Client: The target is an SH3 domain-containing protein from Streptomyces.

Target sequence: MRKKVMGALSVVALAGLAFSSTPAVAAATAPSGDVSVSATCARGEKVKARESVKIRKTKSISGTALGLFPKGKTACSLKNEKAKWYDSKCGQGSDQFDYINYRGTKGWVPTTCIVLD

Starting minibinder: LKEQVQNIKNRHEFYQEQNKRGGFMSKKEQKKVLLKMIRRLRRLAKEYGRAEAEAAIKQLEELVEQGSDDDVFFFYFQFEFLLKFLFKLFFD

In silico complex, binder last:
């Protein structure tokens, strides 16, 4: 049987960084059958609204609003996709939108209006 | 699994581009966000039984956690490299 060994790729390939690289080996044999994620966001990513923003039916900065994602609140982002470029929402431009579930309301928000929490 | 990893890849591209432009997040915030993406990828690798991938991702996670905020651009580059490798290993 193989001994506990760090993945060879990580140990060797990343050695070019600053001196604080540790050669410590931490094999992924730790007993962990369960994946512990946020209870509300097991299959997605927890996000926080940087500014209050409408949750929309389509990947756009305009169109039918389904609800509001208030500044400072958190939600589960289920996916993110590219769509039409927008020049400025919440201070920045992008072509990315997040599909979130905020308290049962599912829809799209500009990625620039959220941050990973 | 493939869709979830693609979502992480898209989000990494978003932050890498926003960080390149400047003015979006401080280096401290950029590093915090990077760690969240790395940890998400590690948990996905663990959930789907990819022990070697999980170990490689954890190594990068620890390096970034201990690293200086000033090195954040380099850490984003390293994560990009790791994502390309894992994409080939998982989905090719």

Consultant: The structures and outcomes here are all computed, so any effect on binding is a model's plausible estimate and has not been measured.

Client: What does Y15L do, in the binder's first helix?

Consultant: It ranks lower, so the starting design remains the template. Y15 lies against the target's L116 and hydrogen bonds to its backbone, whereas leucine keeps no steady contact. The binder shifts: its V33 meets L116, but its R21 loses a bond to the target's G93 backbone and its E17 approaches the like-charged target residue D95. Tyrosine's reach and hydroxyl probably both matter here.

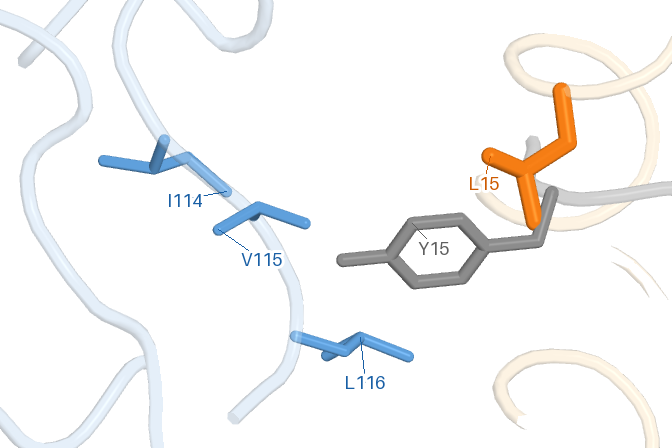
Y15L beside target residues I114, V115 and L116, with the old side chain gray, the new one orange and the target's residues blue. Throughout, dashed lines are the polar contacts of just the one model drawn; some don't hold up in repeat predictions, and the text doesn't count them.

Client: And L63W, in the third helix?

Consultant: The ranking hardly moves, and the template stays. L63 has no stable contact with the target, while the larger tryptophan reaches the target's V12. As the pose adjusts, binder residues N10 and Y48 lose hydrogen bonds to the target's N80 backbone and R43, respectively, which may cancel any gain.

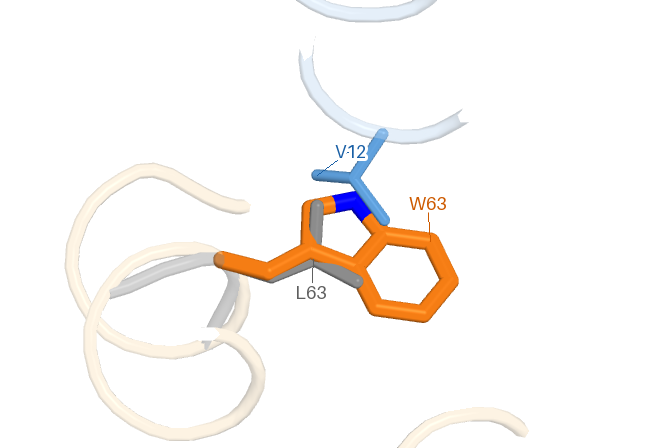
L63W near the target's V12, with the old binder overlaid on the new pose.

Client: How does F14W fare, in the first helix?

Consultant: It ranks about level with the template and is not kept. F14 nestles against the target's S94, Q96, T111 and T112. Tryptophan hydrogen bonds to S94 and still covers the rest, but the binder moves, breaking its N10 bonds to the target's N80 and Q96 and its E13 salt bridge to the target's K82. The bigger ring seems to fit at its neighbors' expense.

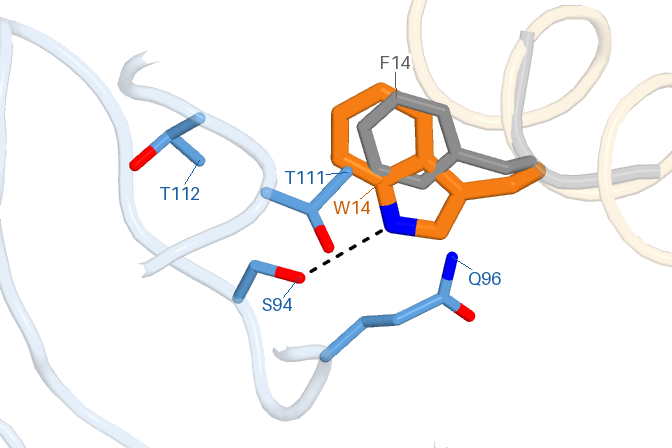
F14W among target residues S94, Q96, T111 and T112, with the old binder overlaid on the new pose.

Client: What about F74L, in the fourth helix?

Consultant: There is no real change in rank, so F74 stays. Neither side chain touches the target consistently, which suggests the interface has little use for this ring.

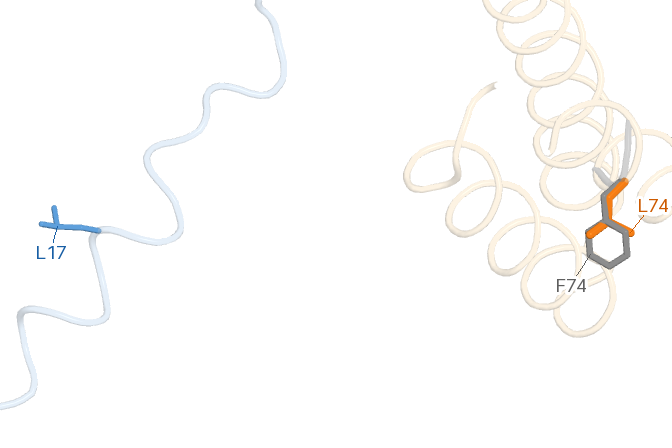
F74L, shown with the target's L17.

Client: What happens with L60Q, in the third helix?

Consultant: This mutant ranks much like the template and is set aside. L60 only grazes the target's L14, and the polar glutamine finds no lasting partner. The binder's Y48 also loses its hydrogen bond to the target's R43, apparently at little cost.

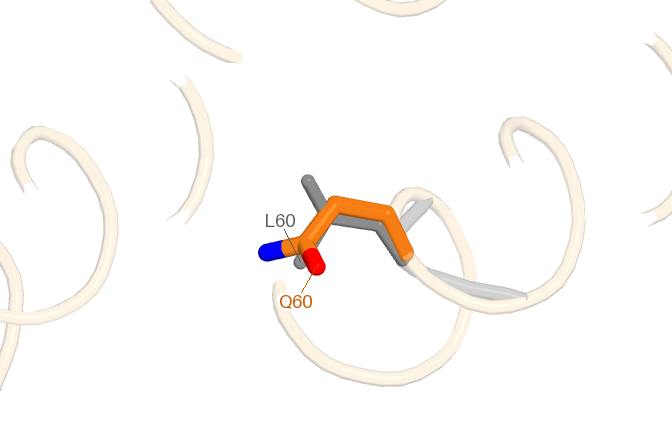
L60Q, with the old binder overlaid on the new pose and no target residue near enough to draw.

Client: And K32R, in the second helix?

Consultant: It ranks higher and becomes the template. K32 has no steady partner on the target, but arginine hydrogen bonds to the backbone of the target's L116. Its longer side chain ends in a broad group of hydrogen bond donors, which probably helps it reach a backbone oxygen. The pose also shifts, letting the backbone of the binder's N7 bond to the target's N80.

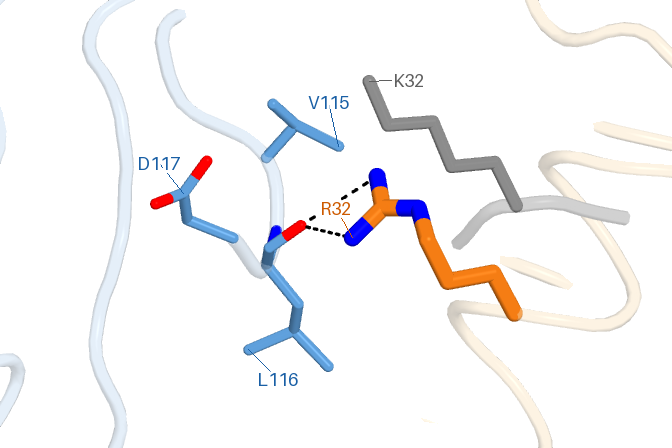
K32R beside target residues V115, L116 and D117.

Client: On that template, what does Y15I do?

Consultant: It ranks far lower, and Y15 stays. Like leucine, isoleucine loses both the packing against the target's L116 and the bond to its backbone. The binder's R11 also lets go of the target's S77. Taken together, the two mutants suggest that a short hydrophobic side chain cannot replace tyrosine. Isoleucine's branching near the backbone may also suit the helix poorly, though the different templates make the drops hard to compare.

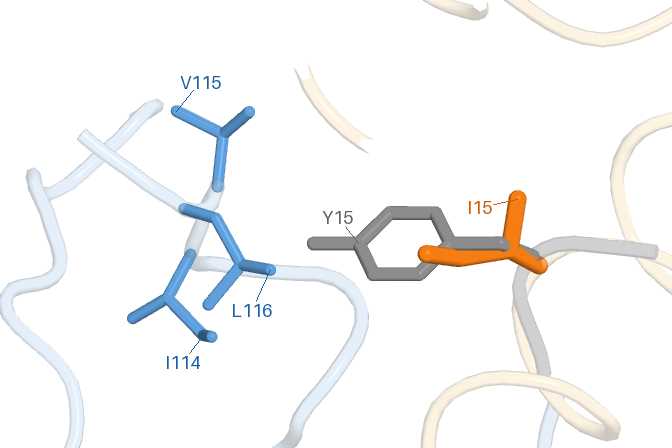
Y15I beside target residues I114, V115 and L116.

Client: How about E62M, in the third helix?

Consultant: The rank is essentially unchanged, so the template stands. Neither glutamate nor methionine holds a contact with the target, and trading charge for a hydrophobic group seems to matter little here.

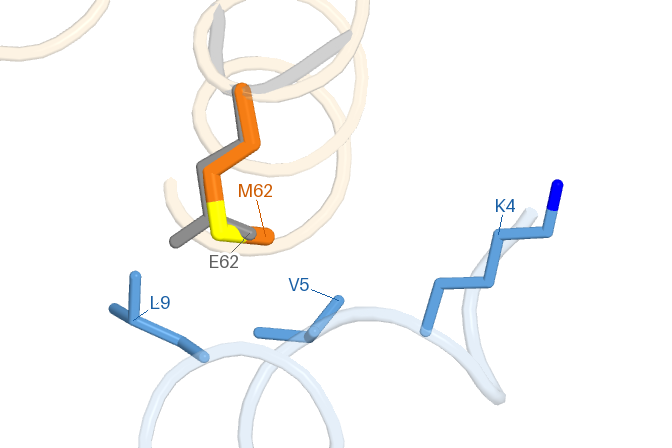
E62M with target residues K4, V5 and L9, and the old binder overlaid on the new pose.

Client: And E65V, a turn further along?

Consultant: That ranks about the same too, and is not adopted. The pose moves, but valine engages the target no more steadily than glutamate does.

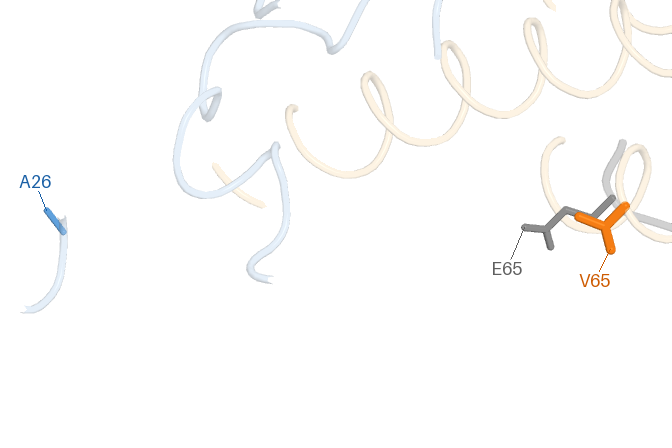
E65V, shown with the target's A26.

Client: What comes of R11Q, in the first helix?

Consultant: The mutant ranks lower, so R11 stays. Arginine forms salt bridges with the target's E45 and D98, hydrogen bonds to its S77, and rests against E45 and L116. Glutamine retains only the L116 contact. Binder residues N7 and R40 also lose bonds to the target's N80 and R43 backbone, respectively. This acidic patch appears to need a long, positively charged side chain, and glutamine is shorter and neutral.

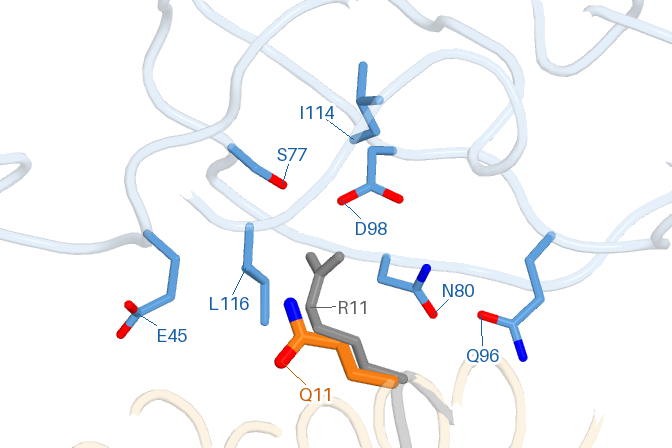
R11Q among target residues E45, S77, N80, Q96, D98, I114 and L116.

Client: What about E13Q, in the same helix?

Consultant: It ranks on a par with the template, which is retained. The salt bridge from E13 to the target's K82 becomes a hydrogen bond, and the binder's N7 loses its backbone bond to the target's N80. A neutral polar partner seems sufficient for K82.

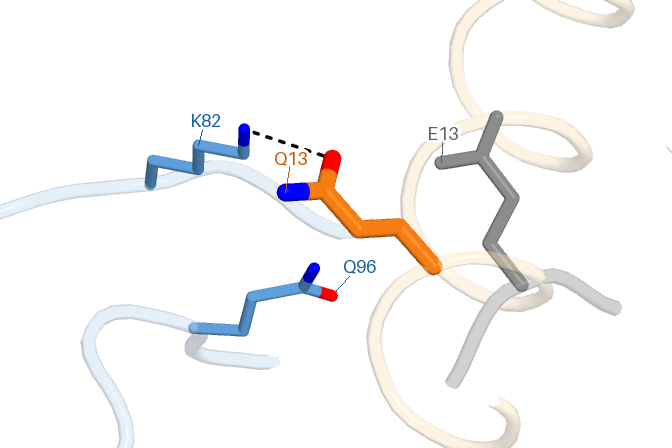
E13Q beside target residues K82 and Q96.

Client: And R21K, further along that helix?

Consultant: It ranks neither higher nor lower to speak of, and R21 stays. Arginine hydrogen bonds to the backbone of the target's G93, while lysine merely brushes that residue. The bond may contribute little, or the retained charge may compensate.

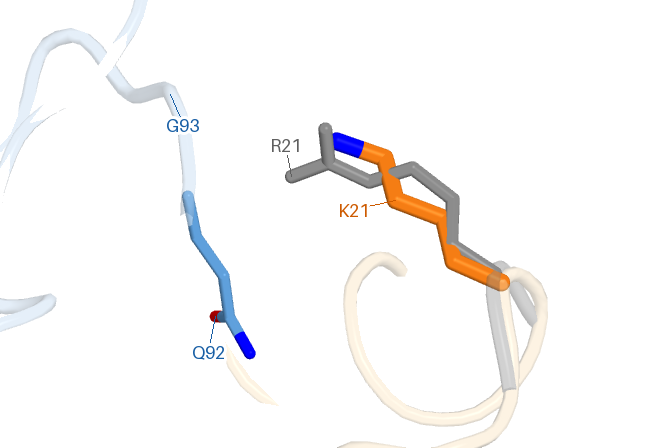
R21K beside target residues Q92 and G93.

Client: How does F24M do, in the loop after the first helix?

Consultant: It comes out about even and is not carried forward. F24 lies against the target's R50 and Q92, whereas methionine makes only glancing contact with those residues and C90. Close packing here seems to be dispensable.

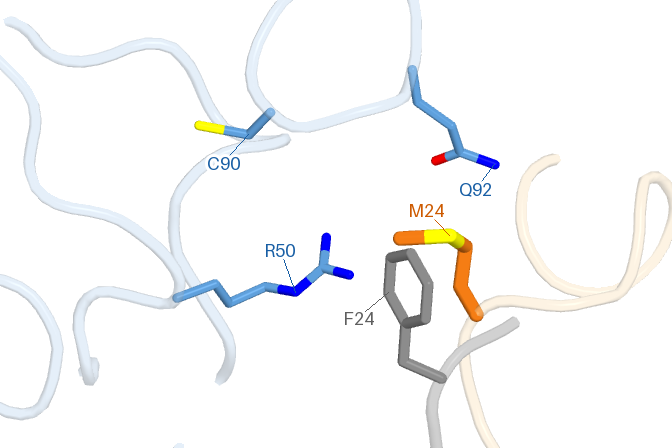
F24M near target residues R50, C90 and Q92.

Client: And F24Y?

Consultant: Again the rank is similar, so F24 remains. Tyrosine preserves the ring's contact with the target's R50 and Q92, but its hydroxyl gains no hydrogen bond, and the binder's N7 loses its backbone bond to the target's N80. Along with the methionine result, this suggests a tolerant position.

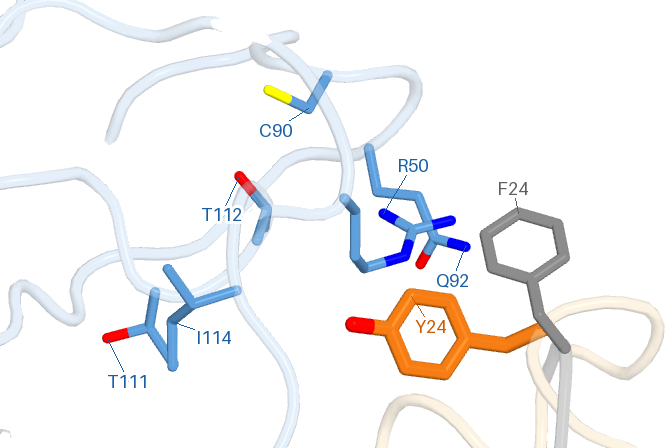
F24Y with target residues R50, C90, Q92, T111, T112 and I114.

Client: What does R43Y do, in the binder's second helix?

Consultant: It leaves the ranking about where it is, and the template is unchanged. The binder's arginine skims the target's S36, A42 and G44, while tyrosine settles against the target's V37. That hydrophobic contact brings no evident gain in predicted binding.

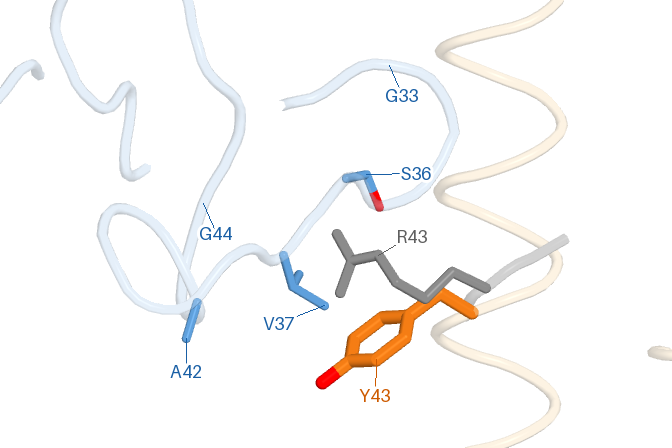
The binder's R43Y with target residues G33, S36, V37, A42 and G44.

Client: And K36R, in the same helix?

Consultant: The two rank alike, so K36 stays. Both lysine and arginine lie along the target's L116 and D117 and hydrogen bond to the D117 backbone. Lysine presumably already supplies the length and donor group this spot can use.

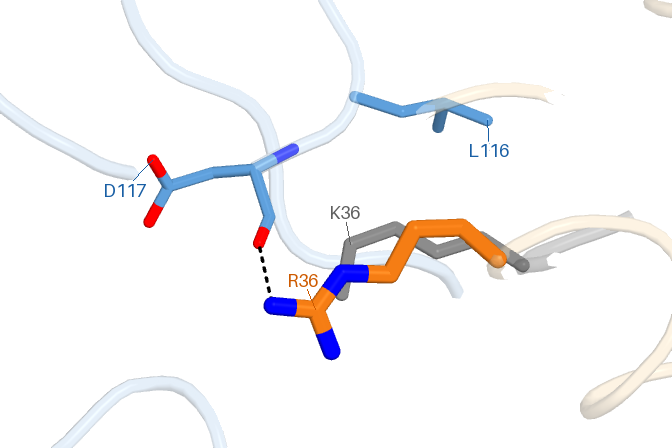
K36R beside target residues L116 and D117.

Client: What about V5F, near the start of the first helix?

Consultant: This one ranks higher and is the new template, with K32R retained. Neither valine nor phenylalanine has a steady contact with the target, and in the shifted pose the binder's R40 loses its bond to the target's R43 backbone. The contacts do not explain the gain. Phenylalanine might stabilize the binder's own helix or packing, but that is a guess.

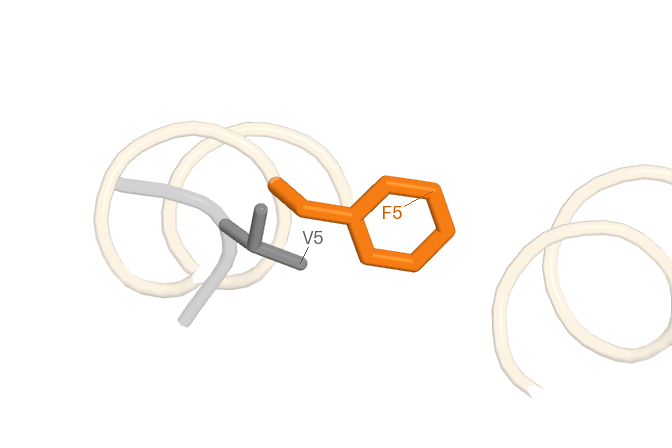
V5F, with no target residue near enough to draw.

Client: And Q18M, also in the first helix?

Consultant: It ranks higher, so it joins the template. Here Q18 both touches and hydrogen bonds to the target's Q92. Methionine keeps the packing without the bond, and as the pose shifts, the binder's R21 gains a hydrogen bond to Q92. A flexible nonpolar side chain may cover Q92 while leaving its amide free for arginine.

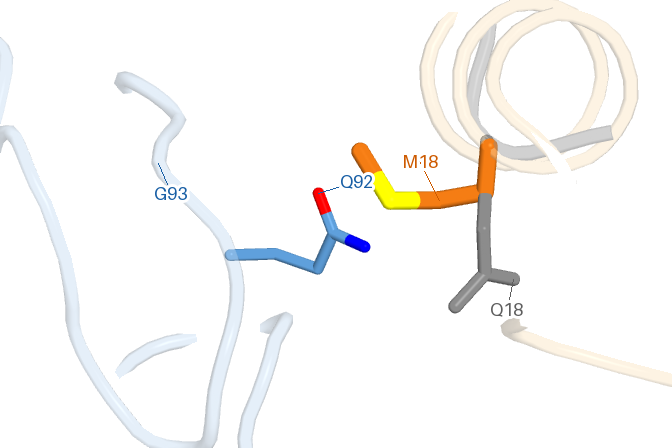
Q18M beside target residues Q92 and G93.

Client: Which design ranks highest overall?

Consultant: The one carrying V5F/Q18M/K32R. It ranks far higher than the starting design, and its interface is predicted with confidence.

Final sequence: LKEQFQNIKNRHEFYQEMNKRGGFMSKKEQKRVLLKMIRRLRRLAKEYGRAEAEAAIKQLEELVEQGSDDDVFFFYFQFEFLLKFLFKLFFD

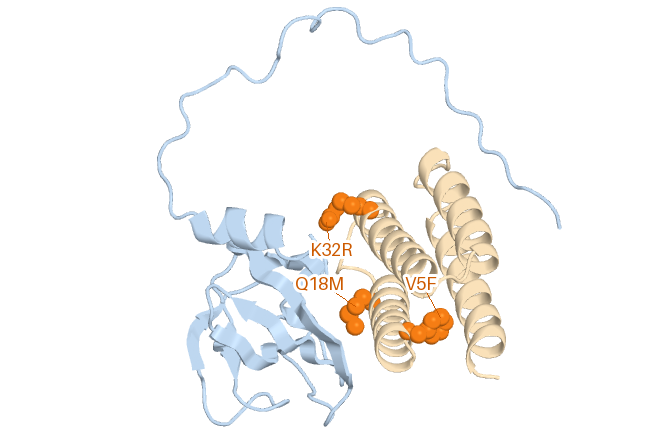
The whole final complex, with the target pale blue, the binder pale orange and the side chains that differ from the start as orange spheres.

Client: So what does this target want from a binder?

Consultant: The predictions favor an interface built on the binder's first two helices, with the clearest requirements at positions 11 and 15. Arginine at 11 pairs with the target's acidic E45 and D98, and tyrosine at 15 both covers the target's L116 and bonds to its backbone.

The target's end, L116 and D117, also suits long hydrogen bond donors from the second helix: arginine at binder position 32, and lysine or arginine at 36. Methionine is favored at binder position 18, against the target's Q92, and so is phenylalanine at 5, for reasons that remain unclear.

There is more freedom elsewhere on the binder. Position 14 accepts phenylalanine or tryptophan against the target's Q96, T111 and T112. Position 13 takes glutamate or glutamine opposite the target's K82, 21 takes arginine or lysine, and 24 takes phenylalanine, tyrosine or methionine. The binder's N7, N10, R40 and E47 add polar contacts in the final model, but no mutant tests them directly.

The predictions argue against replacing the binder's Y15 with a shorter aliphatic residue or giving up the charge and reach of its R11. They also show little return from the mutations tried in the third and fourth helices, or from a new contact that comes at the cost of existing ones.